User: What is the target, and where does the binder sit?

Advisor: The target is an AMP-binding enzyme from Actinomycetes, possibly one domain of it. The site is a largely hydrophobic surface beside an exposed strand edge. A 64-residue minibinder lays its second helix on that surface and pairs its tail with the strand.

User: These are the starting sequences.

Target: MSRFTTEMFANAAASPRGIATGDPHAPLFQTWGEIHAVARQIAGGLAEVGVEPGHAVGVLAGMPVDIAPLVQGVWIRGASITMLHQPTPRTDLIQWAEDTLRVVRMINADVVVVGEPFEPAVDVLRQHGIRVALISELRKGPSIAPSRWASRTWRCSS

Binder: NDLSEEDFEEAVEEAEEMAEEDGGDPAKAQLLIIIAGMFSFDSDNPELLEKLKKLGKRFGMTIQ

The two are predicted to dock like this:
């Protein structure tokens, strides 16, 4: 239960400030309040896949439009967020998946959330016994209110 | 209340350090920039806001 996280969400919802993302010639602007509304659905999606307050969520996502509501959604659910090391086109995906499994075990992650452009890694992650949820599916979850256990844990694995 | 301003300054500093670290993790930098953006909602510190906007641009975000 974080007074900080509750205050942050209330103040952000009242602000006209936000972020613009996507194509510079046709950017998508969202206020922090609009991002929070999407985040409530992601939190509901996380609940449906079995993420509970106190759980850890690993993240493999490269798009700011996804990361912004995802961090709020994980915190709304009362979970912690860890950004996982991202593979490149030069990365040996098998070795990367083995290294990632070690990190997942070290942080005791209950799920790895995957978004653009890392969908091609989903199969190798699952082959290594890593539970995966797609952010595109989490976005369609039922909207839930911030729990009294809402978290601001945002440490990344090294 | 200035509670959010202290968090804003800390988040910007951590984002800058991660973005400039040799072998730094771009995903962690993105996350820290986004967190800083959420804390910036009532800031009137032009130097921190400008730094955050420059960092955001490097990672495909226009912080407003």
């Amino acid at each position: 239960m974080s007074r900080f996280t509750t205050e942050m969400f209330a103040n952000a919802a009242a602000s006209p400030r936000g972020i613009a993302t996507g194509d510079p010639h046709a950017p998508l602007f969202q206020t922090w309040g609009e991002i929070h509304a999407v985040a409530r659905q992601i939190a509901g999606g996380l609940a449906e896949v079995g993420v509970e307050p106190g759980h850890a969520v690993g993240v493999l996502a490269g798009m700011p439009v996804d990361i912004a509501p995802l961090v709020q959604g994980v915190w709304i659910r009362g979970a912690s967020i860890t950004m996982l090391h991202q593979p490149t086109p030069r990365t040996d995906l098998i070795q990367w998946a083995e290294d990632t499994l070690r990190v997942v075990r070290m942080i005791n992650a209950d799920v790895v959330v995957v978004g653009e452009p890392f969908e091609p890694a989903v199969d190798v992650l699952r082959q290594h016994g890593i539970r995966v949820a797609l952010i595109s599916e989490l976005r369609k979850g039922p909207s839930i209110a911030p729990s009294r256990w809402a978290s601001r844990t945002w440490r990344c694995s090294s | 209340n200035d509670l959010s301003e202290e968090d804003f300054e800390e988040a910007v500093e951590e984002a800058e350090e991660m973005a400039e670290e040799d072998g730094g993790d771009p995903a962690k930098a993105q996350l820290l920039i986004i967190i800083a953006g959420m804390f910036s909602f009532d800031s009137d510190n032009p130097e921190l806001l400008e730094k955050l906007k420059k960092l955001g641009k490097r990672f495909g975000m226009t912080i407003q």

How are replacements judged?

Advisor: Structures and outcomes alike come from computed predictions of the interface, with nothing measured in a lab. Each trial alters the running best binder. Residues named as contact partners are the target's.

User: Is the F59L variant predicted to bind less well than the starting design?

Advisor: Binder Phe59, in the third helix, only grazes Pro64. Yes, predicted binding is far weaker. Leucine makes no lasting contact, and binder Gln30 loses its hydrogen bond to Gly62. The ring may support the binder's own fold.

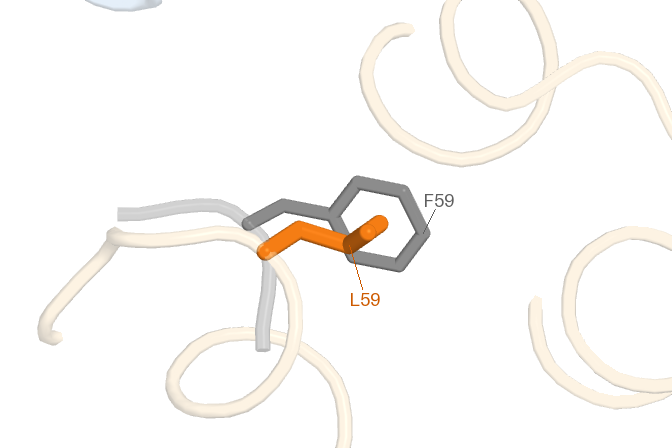
F59L, with the old side chain gray and the new orange; target residues, blue in close-ups, are too distant to appear here. In every panel, a dashed line is a polar contact in that particular model; only those that persist from model to model count as bonds in the text.

User: Evaluate the effect of L31R on predicted affinity.

Advisor: Binder Leu31, in the second helix, nestles against Val71, Ile81 and Met83. Predicted affinity drops sharply. Arginine keeps Met83 and hydrogen-bonds to Ser157 and the Trp154 backbone, but its long, positive side chain probably suits this hydrophobic patch poorly.

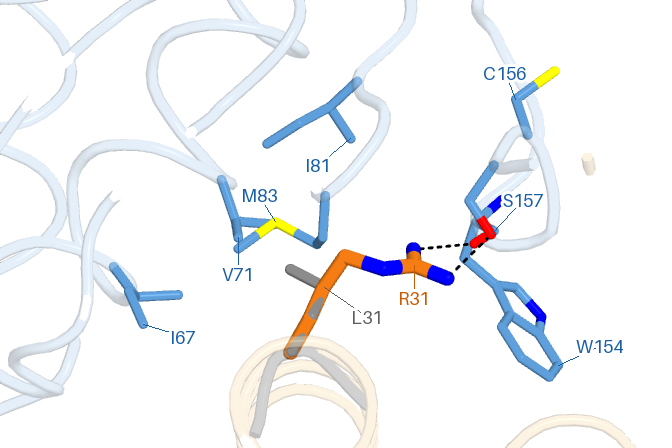
L31R beside target Val71, Ile81, Met83, Trp154 and Ser157.

User: Is A27Y/G37T/S40W/G60N expected to bind more tightly or more loosely?

Advisor: Binder Ala27 touches Met83 and Gln86, the backbones of binder Gly37 and Ser40 hydrogen-bond to Trp32 and Arg17, and binder Gly60 skims the target strand. Modelled binding is much looser. The binder shifts, tyrosine meets His85 and Gln86, and both hydrogen bonds vanish, suggesting too much bulk.

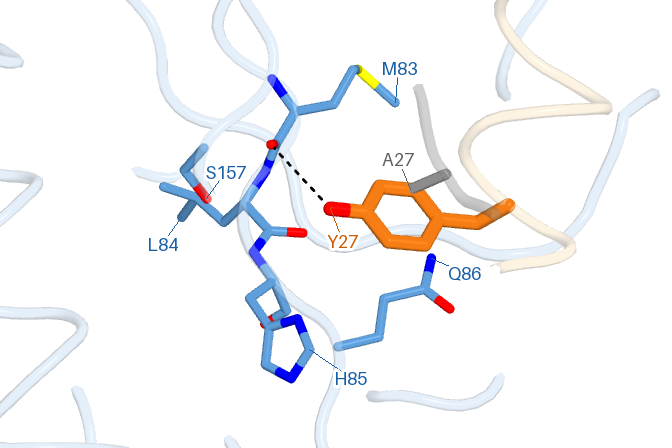
A27Y beside target Met83, His85 and Gln86.

User: Is E14F/K28A/F59Q/Q64M predicted to bind less well than the running best?

Advisor: Binder Glu14 touches Trp154, Lys28 touches Cys156, Phe59 grazes Pro64, and Gln64 pairs with Gly18. Yes, it is predicted to bind far less well. Those contacts all survive, so they do not explain the loss.

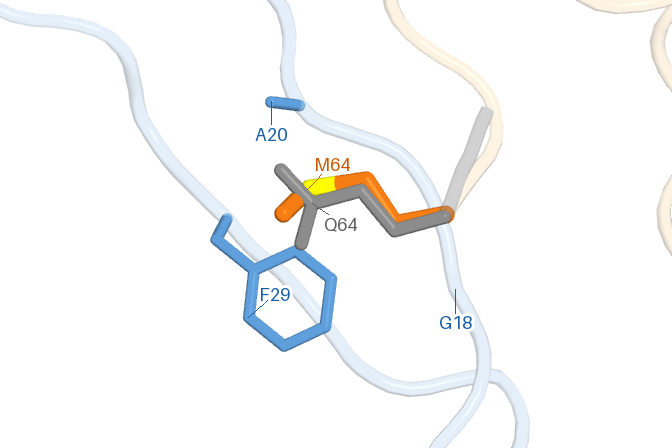
Q64M beside target Gly18, Ala20 and Phe29.

User: Evaluate the effect of L49D.

Advisor: Binder Leu49, in the third helix, brushes Arg17. Predicted affinity is about unchanged, so leucine stays. Aspartate forms a salt bridge with Arg17, perhaps too exposed to water to add much.

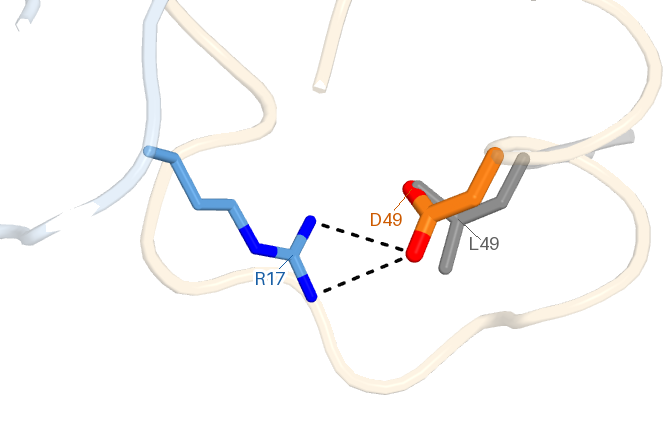
L49D beside target Arg17.

User: Is modelled binding tighter or looser with A27L/K28M/M38K/Q64H?

Advisor: Binder Met38 sits among Met8, Trp32, Gln72 and Trp75, while binder Ala27, Lys28 and Gln64 touch Met83, Cys156 and Phe29 respectively. Predicted binding is far looser, and the binder cannot be placed reliably. Burying lysine's charge is a plausible cause, though it is not tested alone.

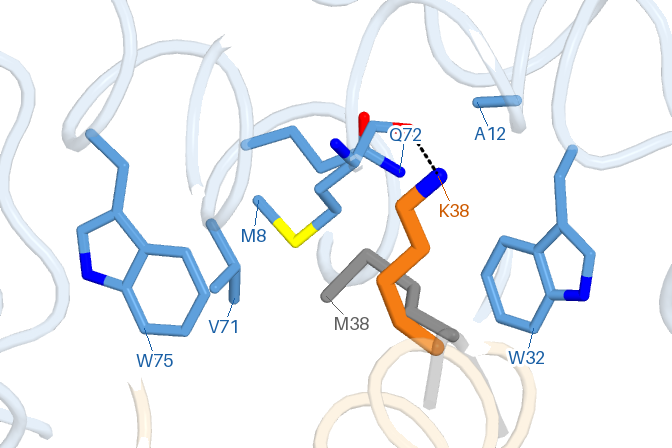
M38K with target Met8, Trp32, Gln72 and Trp75.

User: Is the D7E variant expected to bind less well?

Advisor: Binder Asp7, in the first helix, rests on Phe4. No, it is predicted to bind better and becomes the running best. Glutamate keeps Phe4 and also touches and hydrogen-bonds to Trp154, probably because its extra carbon extends its reach.

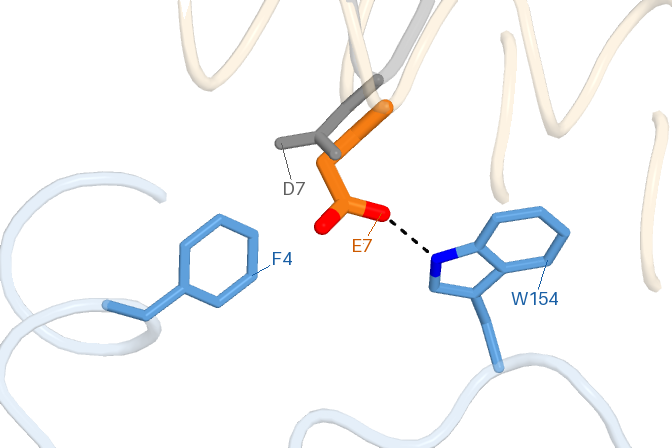
D7E beside target Phe4 and Trp154.

User: Evaluate the effect of A27M/L31M/S40Y/D42S.

Advisor: Binder Ala27 and Leu31 share the patch around Met83, Ser40 bonds to Arg17, and Asp42 has no stable partner. Computed affinity falls steeply. No dependable placement emerges, so crowding by the larger side chains is only a guess.

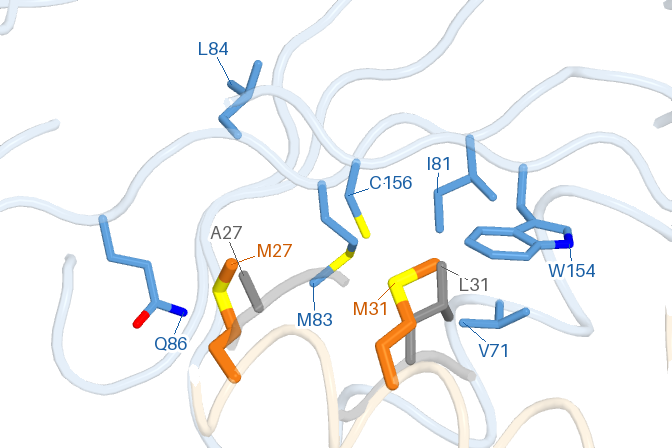
L31M and A27M with target Val71, Ile81, Met83 and Gln86.

User: Is Q30V/L32T/G37A/F39Y predicted to bind more tightly or more loosely?

Advisor: Binder Gln30 and Gly37 hydrogen-bond to Gly62 and Trp32. Binder Leu32 and Phe39 touch Trp154, the latter also Phe4 and Met8. Expected binding is much looser. The binder shifts, threonine meeting Val71 and tyrosine bonding to His36, while valine and alanine lose contact. The altered helix face apparently no longer fits its original seat.

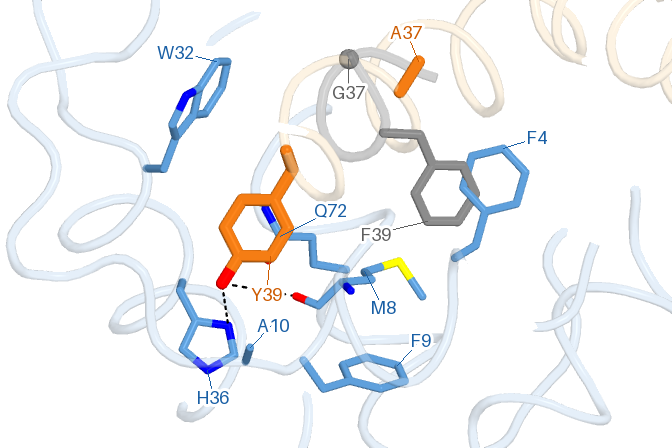
F39Y and G37A, with the old binder overlaid on the new pose, near target Phe4, Trp32 and His36.

User: Is L31E/F39L/F41M/Q64K expected to bind less well?

Advisor: Binder Leu31 touches Val71, Ile81, Met83 and Cys156; Phe39 touches Phe4, Met8 and Trp154; Phe41 touches Asn11 and Ala12; and Gln64 pairs with Gly18. No, predicted binding improves, and all four carry forward. Methionine adds Ser15 and Trp32, and lysine adds a backbone hydrogen bond to Arg17, while glutamate keeps only Met83 and leucine only Phe4. Flexible methionine may fit better than a rigid ring, but no replacement can be credited alone.

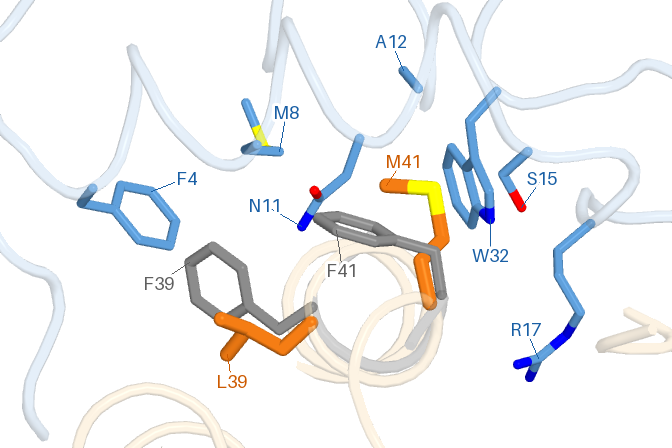
F41M and F39L beside target Phe4, Asn11, Ser15 and Trp32.

User: Evaluate the effect of S4M.

Advisor: Binder Ser4, early in the first helix, has no regular partner. There is no discernible effect on predicted affinity, and serine stays. Methionine reaches the target's Glu7, probably too peripheral a contact to matter.

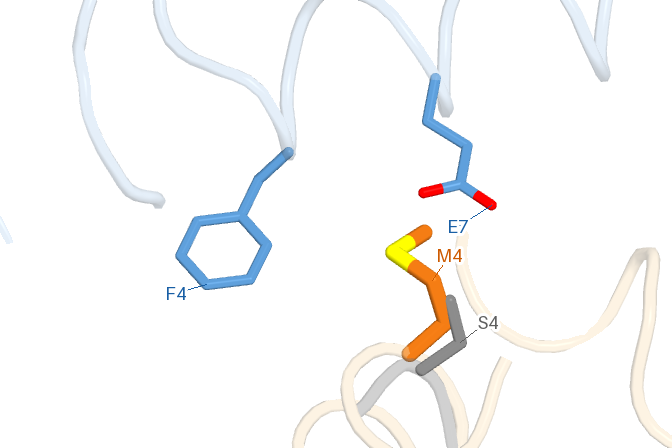
S4M beside target Phe4 and Glu7.

User: Is predicted binding tighter or looser with D25Q/A27T/Q30E/L32I?

Advisor: Binder Asp25, in a loop, grazes His85; Ala27 touches Met83 and Gln86; Gln30 touches Ile67; and Leu32 now lacks a partner. Modelled binding is far looser. Glutamine bonds to His85, but threonine loses Gln86 and glutamate nearly leaves Ile67, whose hydrophobic surface may disfavor a charge.

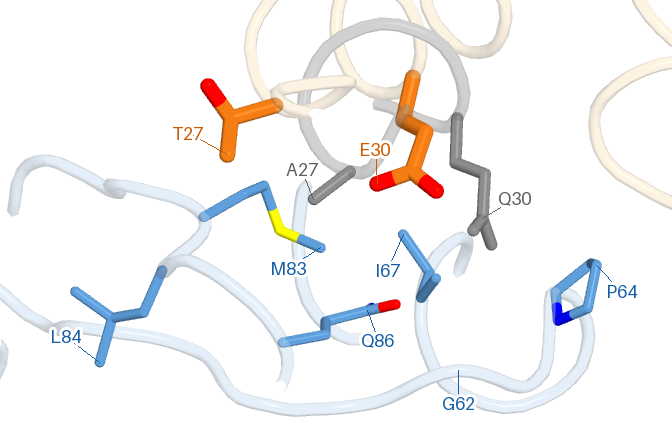
A27T and Q30E beside target Ile67, Met83 and Gln86.

User: Is the E14N variant expected to bind less well?

Advisor: Binder Glu14, in the first helix, now forms a salt bridge with Arg155. No, it is predicted to bind about as well, and glutamate stays. Asparagine merely brushes Trp154, so the bridge seems dispensable.

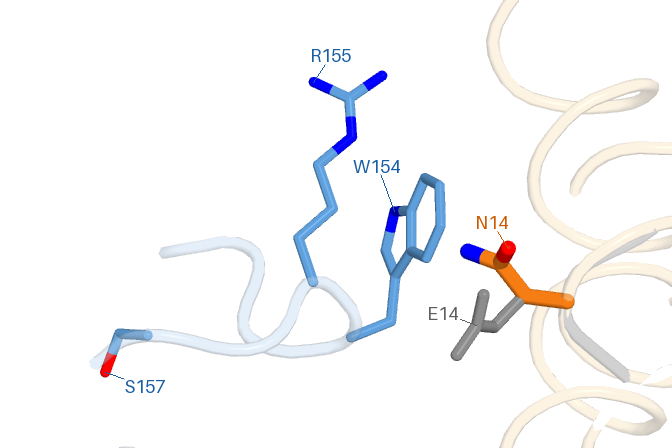
E14N beside target Trp154 and Arg155.

User: Evaluate the effect of E14D/L32M/I34D/D42E.

Advisor: Binder Glu14 pairs with Arg155, and Ile34 lies against Trp32, Ile67 and Ala68, while binder Leu32 and Asp42 make little or no contact. Predicted affinity decreases greatly. Binder Asp34 retains only Ala68, and the other three have no steady partners. Putting a charge on that hydrophobic surface is the likeliest cost.

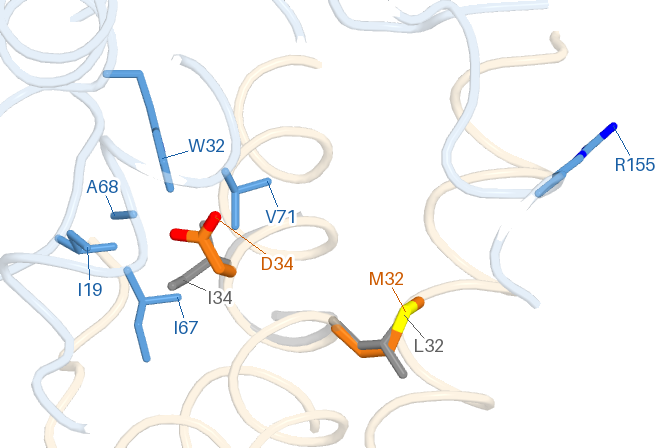
I34D and L32M with target Trp32, Ile67 and Ala68.

User: Is E7I/E10D/E14P/L32A predicted to bind more tightly or more loosely?

Advisor: Binder Glu7, Glu10 and Glu14 meet Phe4, Trp154 and Arg155 respectively, while binder Leu32 is unengaged. Computed binding is much looser. Of the four, only aspartate holds a contact, with Trp154. Proline may also distort the first helix.

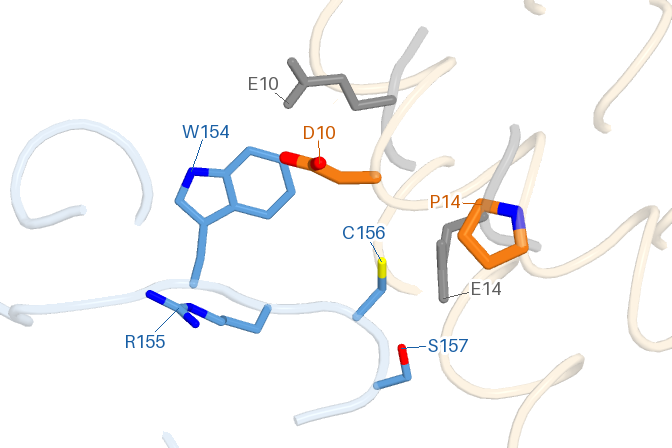
E10D and E14P beside target Trp154 and Arg155.

User: Is L3E/A27S/Q30I/T62I expected to bind less well?

Advisor: Binder Leu3 grazes Arg3, Ala27 touches Met83 and Gln86, Gln30 touches Ile67, and Thr62 pairs backbones with Ala20. No, it is predicted to bind better and becomes the running best. Binder Glu3 forms a salt bridge with Arg3, Ile30 covers Pro64 and Ile67, and Ile62 adds packing against Ala20. Serine touches only lightly, but binder Asp25 now hydrogen-bonds to His85 and Gln86. Better hydrophobic and polar matching may both contribute.

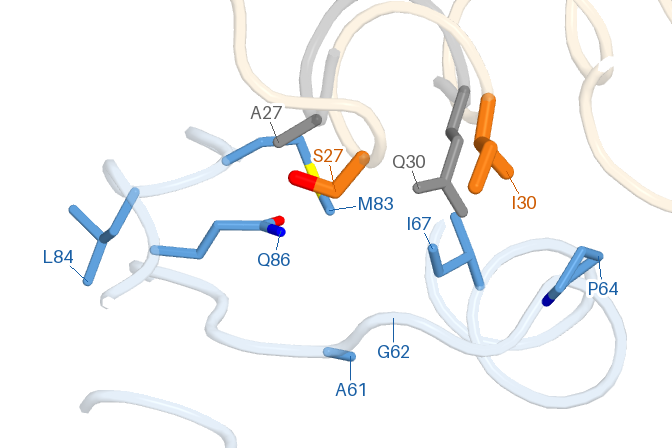
Q30I and A27S beside target Pro64, Ile67, Met83 and Gln86.

User: Evaluate the effect of E7A/E14P/D25Q/I62Q.

Advisor: Binder Glu7 now only skims Phe4 and Trp154, Glu14 touches Trp154, Asp25 bonds to His85 and Gln86, and Ile62 pairs with Ala20. Predicted affinity decreases. The strand pairing survives, but binder Gln25 lacks the loop's hydrogen bonds and proline leaves Trp154. Either loss could be responsible.

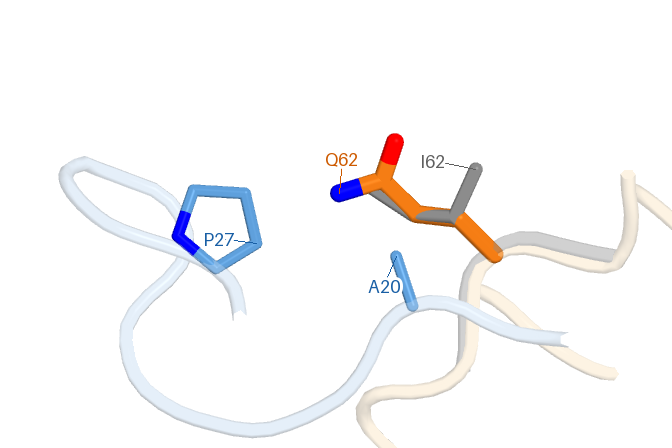
I62Q beside target Ala20 and Pro27.

User: Is computed binding tighter or looser with E14V/I30A/E31H/L39F?

Advisor: Binder Glu14 touches Trp154, Ile30 covers Pro64 and Ile67, Glu31 touches Met83, and Leu39 touches Phe4. Expected binding is far looser. Valine keeps Trp154, histidine bonds to the Ala61 backbone, and phenylalanine trades Phe4 for Met8, Trp75 and Trp154. Alanine loses both partners, which may outweigh any gains.

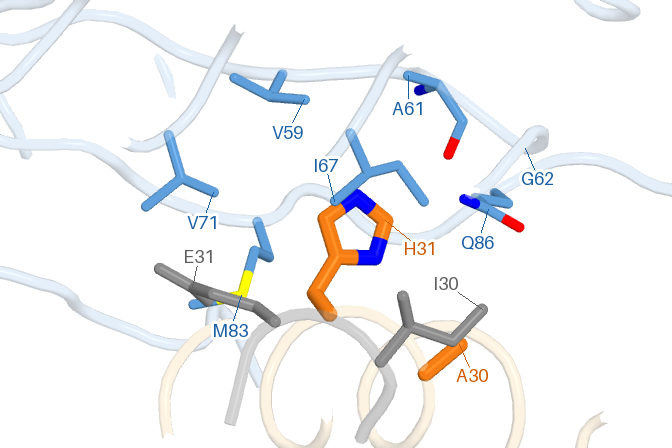
E31H and I30A beside target Ala61, Ile67 and Met83.

User: Is E21D/S27G/I35T/M41P expected to bind less well?

Advisor: Binder Glu21 has no partner, Ser27 skims the Met83 region, Ile35 touches Trp75 and Trp154, and Met41 spans Asn11, Ala12, Ser15 and Trp32. Yes, predicted binding is far weaker. Threonine keeps both partners, but proline reaches only Ser15 and Arg17, and binder Asp25 loses its hydrogen bonds. Glycine and proline probably destabilize the second helix.

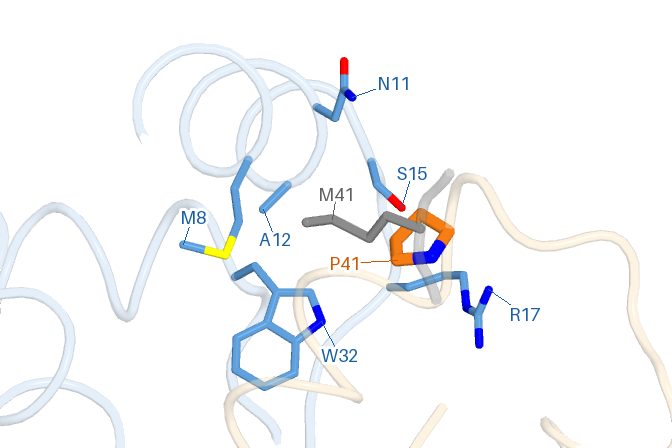
M41P beside target Asn11, Ala12, Ser15, Arg17 and Trp32.

User: Which design is best overall?

Advisor: The one carrying L3E/D7E/A27S/Q30I/L31E/F39L/F41M/T62I/Q64K. It is predicted to bind far better than the start, with a confidently modelled interface.

Its sequence: NDESEEEFEEAVEEAEEMAEEDGGDPSKAIELIIIAGMLSMDSDNPELLEKLKKLGKRFGMIIK

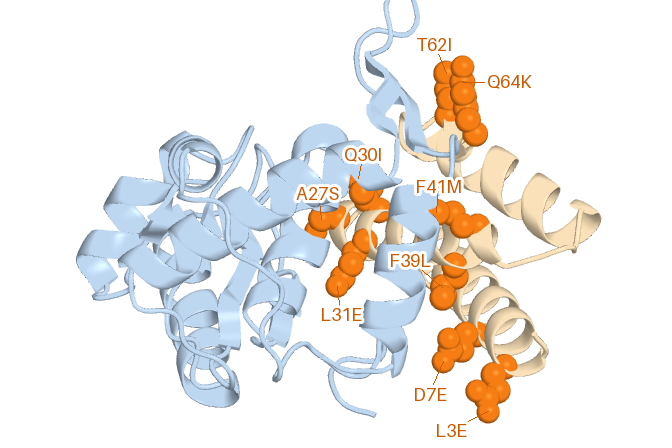
The final complex, with the target pale blue, the binder pale orange and side chains that differ from the start as orange spheres.

User: What does this target want from a binder?

Advisor: The predictions favor a mostly hydrophobic face on the binder's second helix: Ile30 and Ile34 around target Ile67, Ile35 and Met38 against target Trp75, Leu39 on target Phe4, and flexible Met41 reaching target Trp32. Binder Ile62 and Lys64 pair through their backbones with the target strand at Ala20 and Gly18.

At the rim they favor acidic side chains, with binder Glu3 near target Arg3, Asp25 near target His85, and glutamate over aspartate at binder position 7, although a lone salt bridge can make little difference. Binder position 27 does best with small alanine or serine, and position 59 with phenylalanine despite its scant contact.

They disfavor arginine at binder position 31, where glutamate is tolerated, along with charges at 30, 34 or 38, added bulk at 27, 37 or 40, and proline within the helices. Most of these preferences come from grouped replacements, so each position's share remains an inference.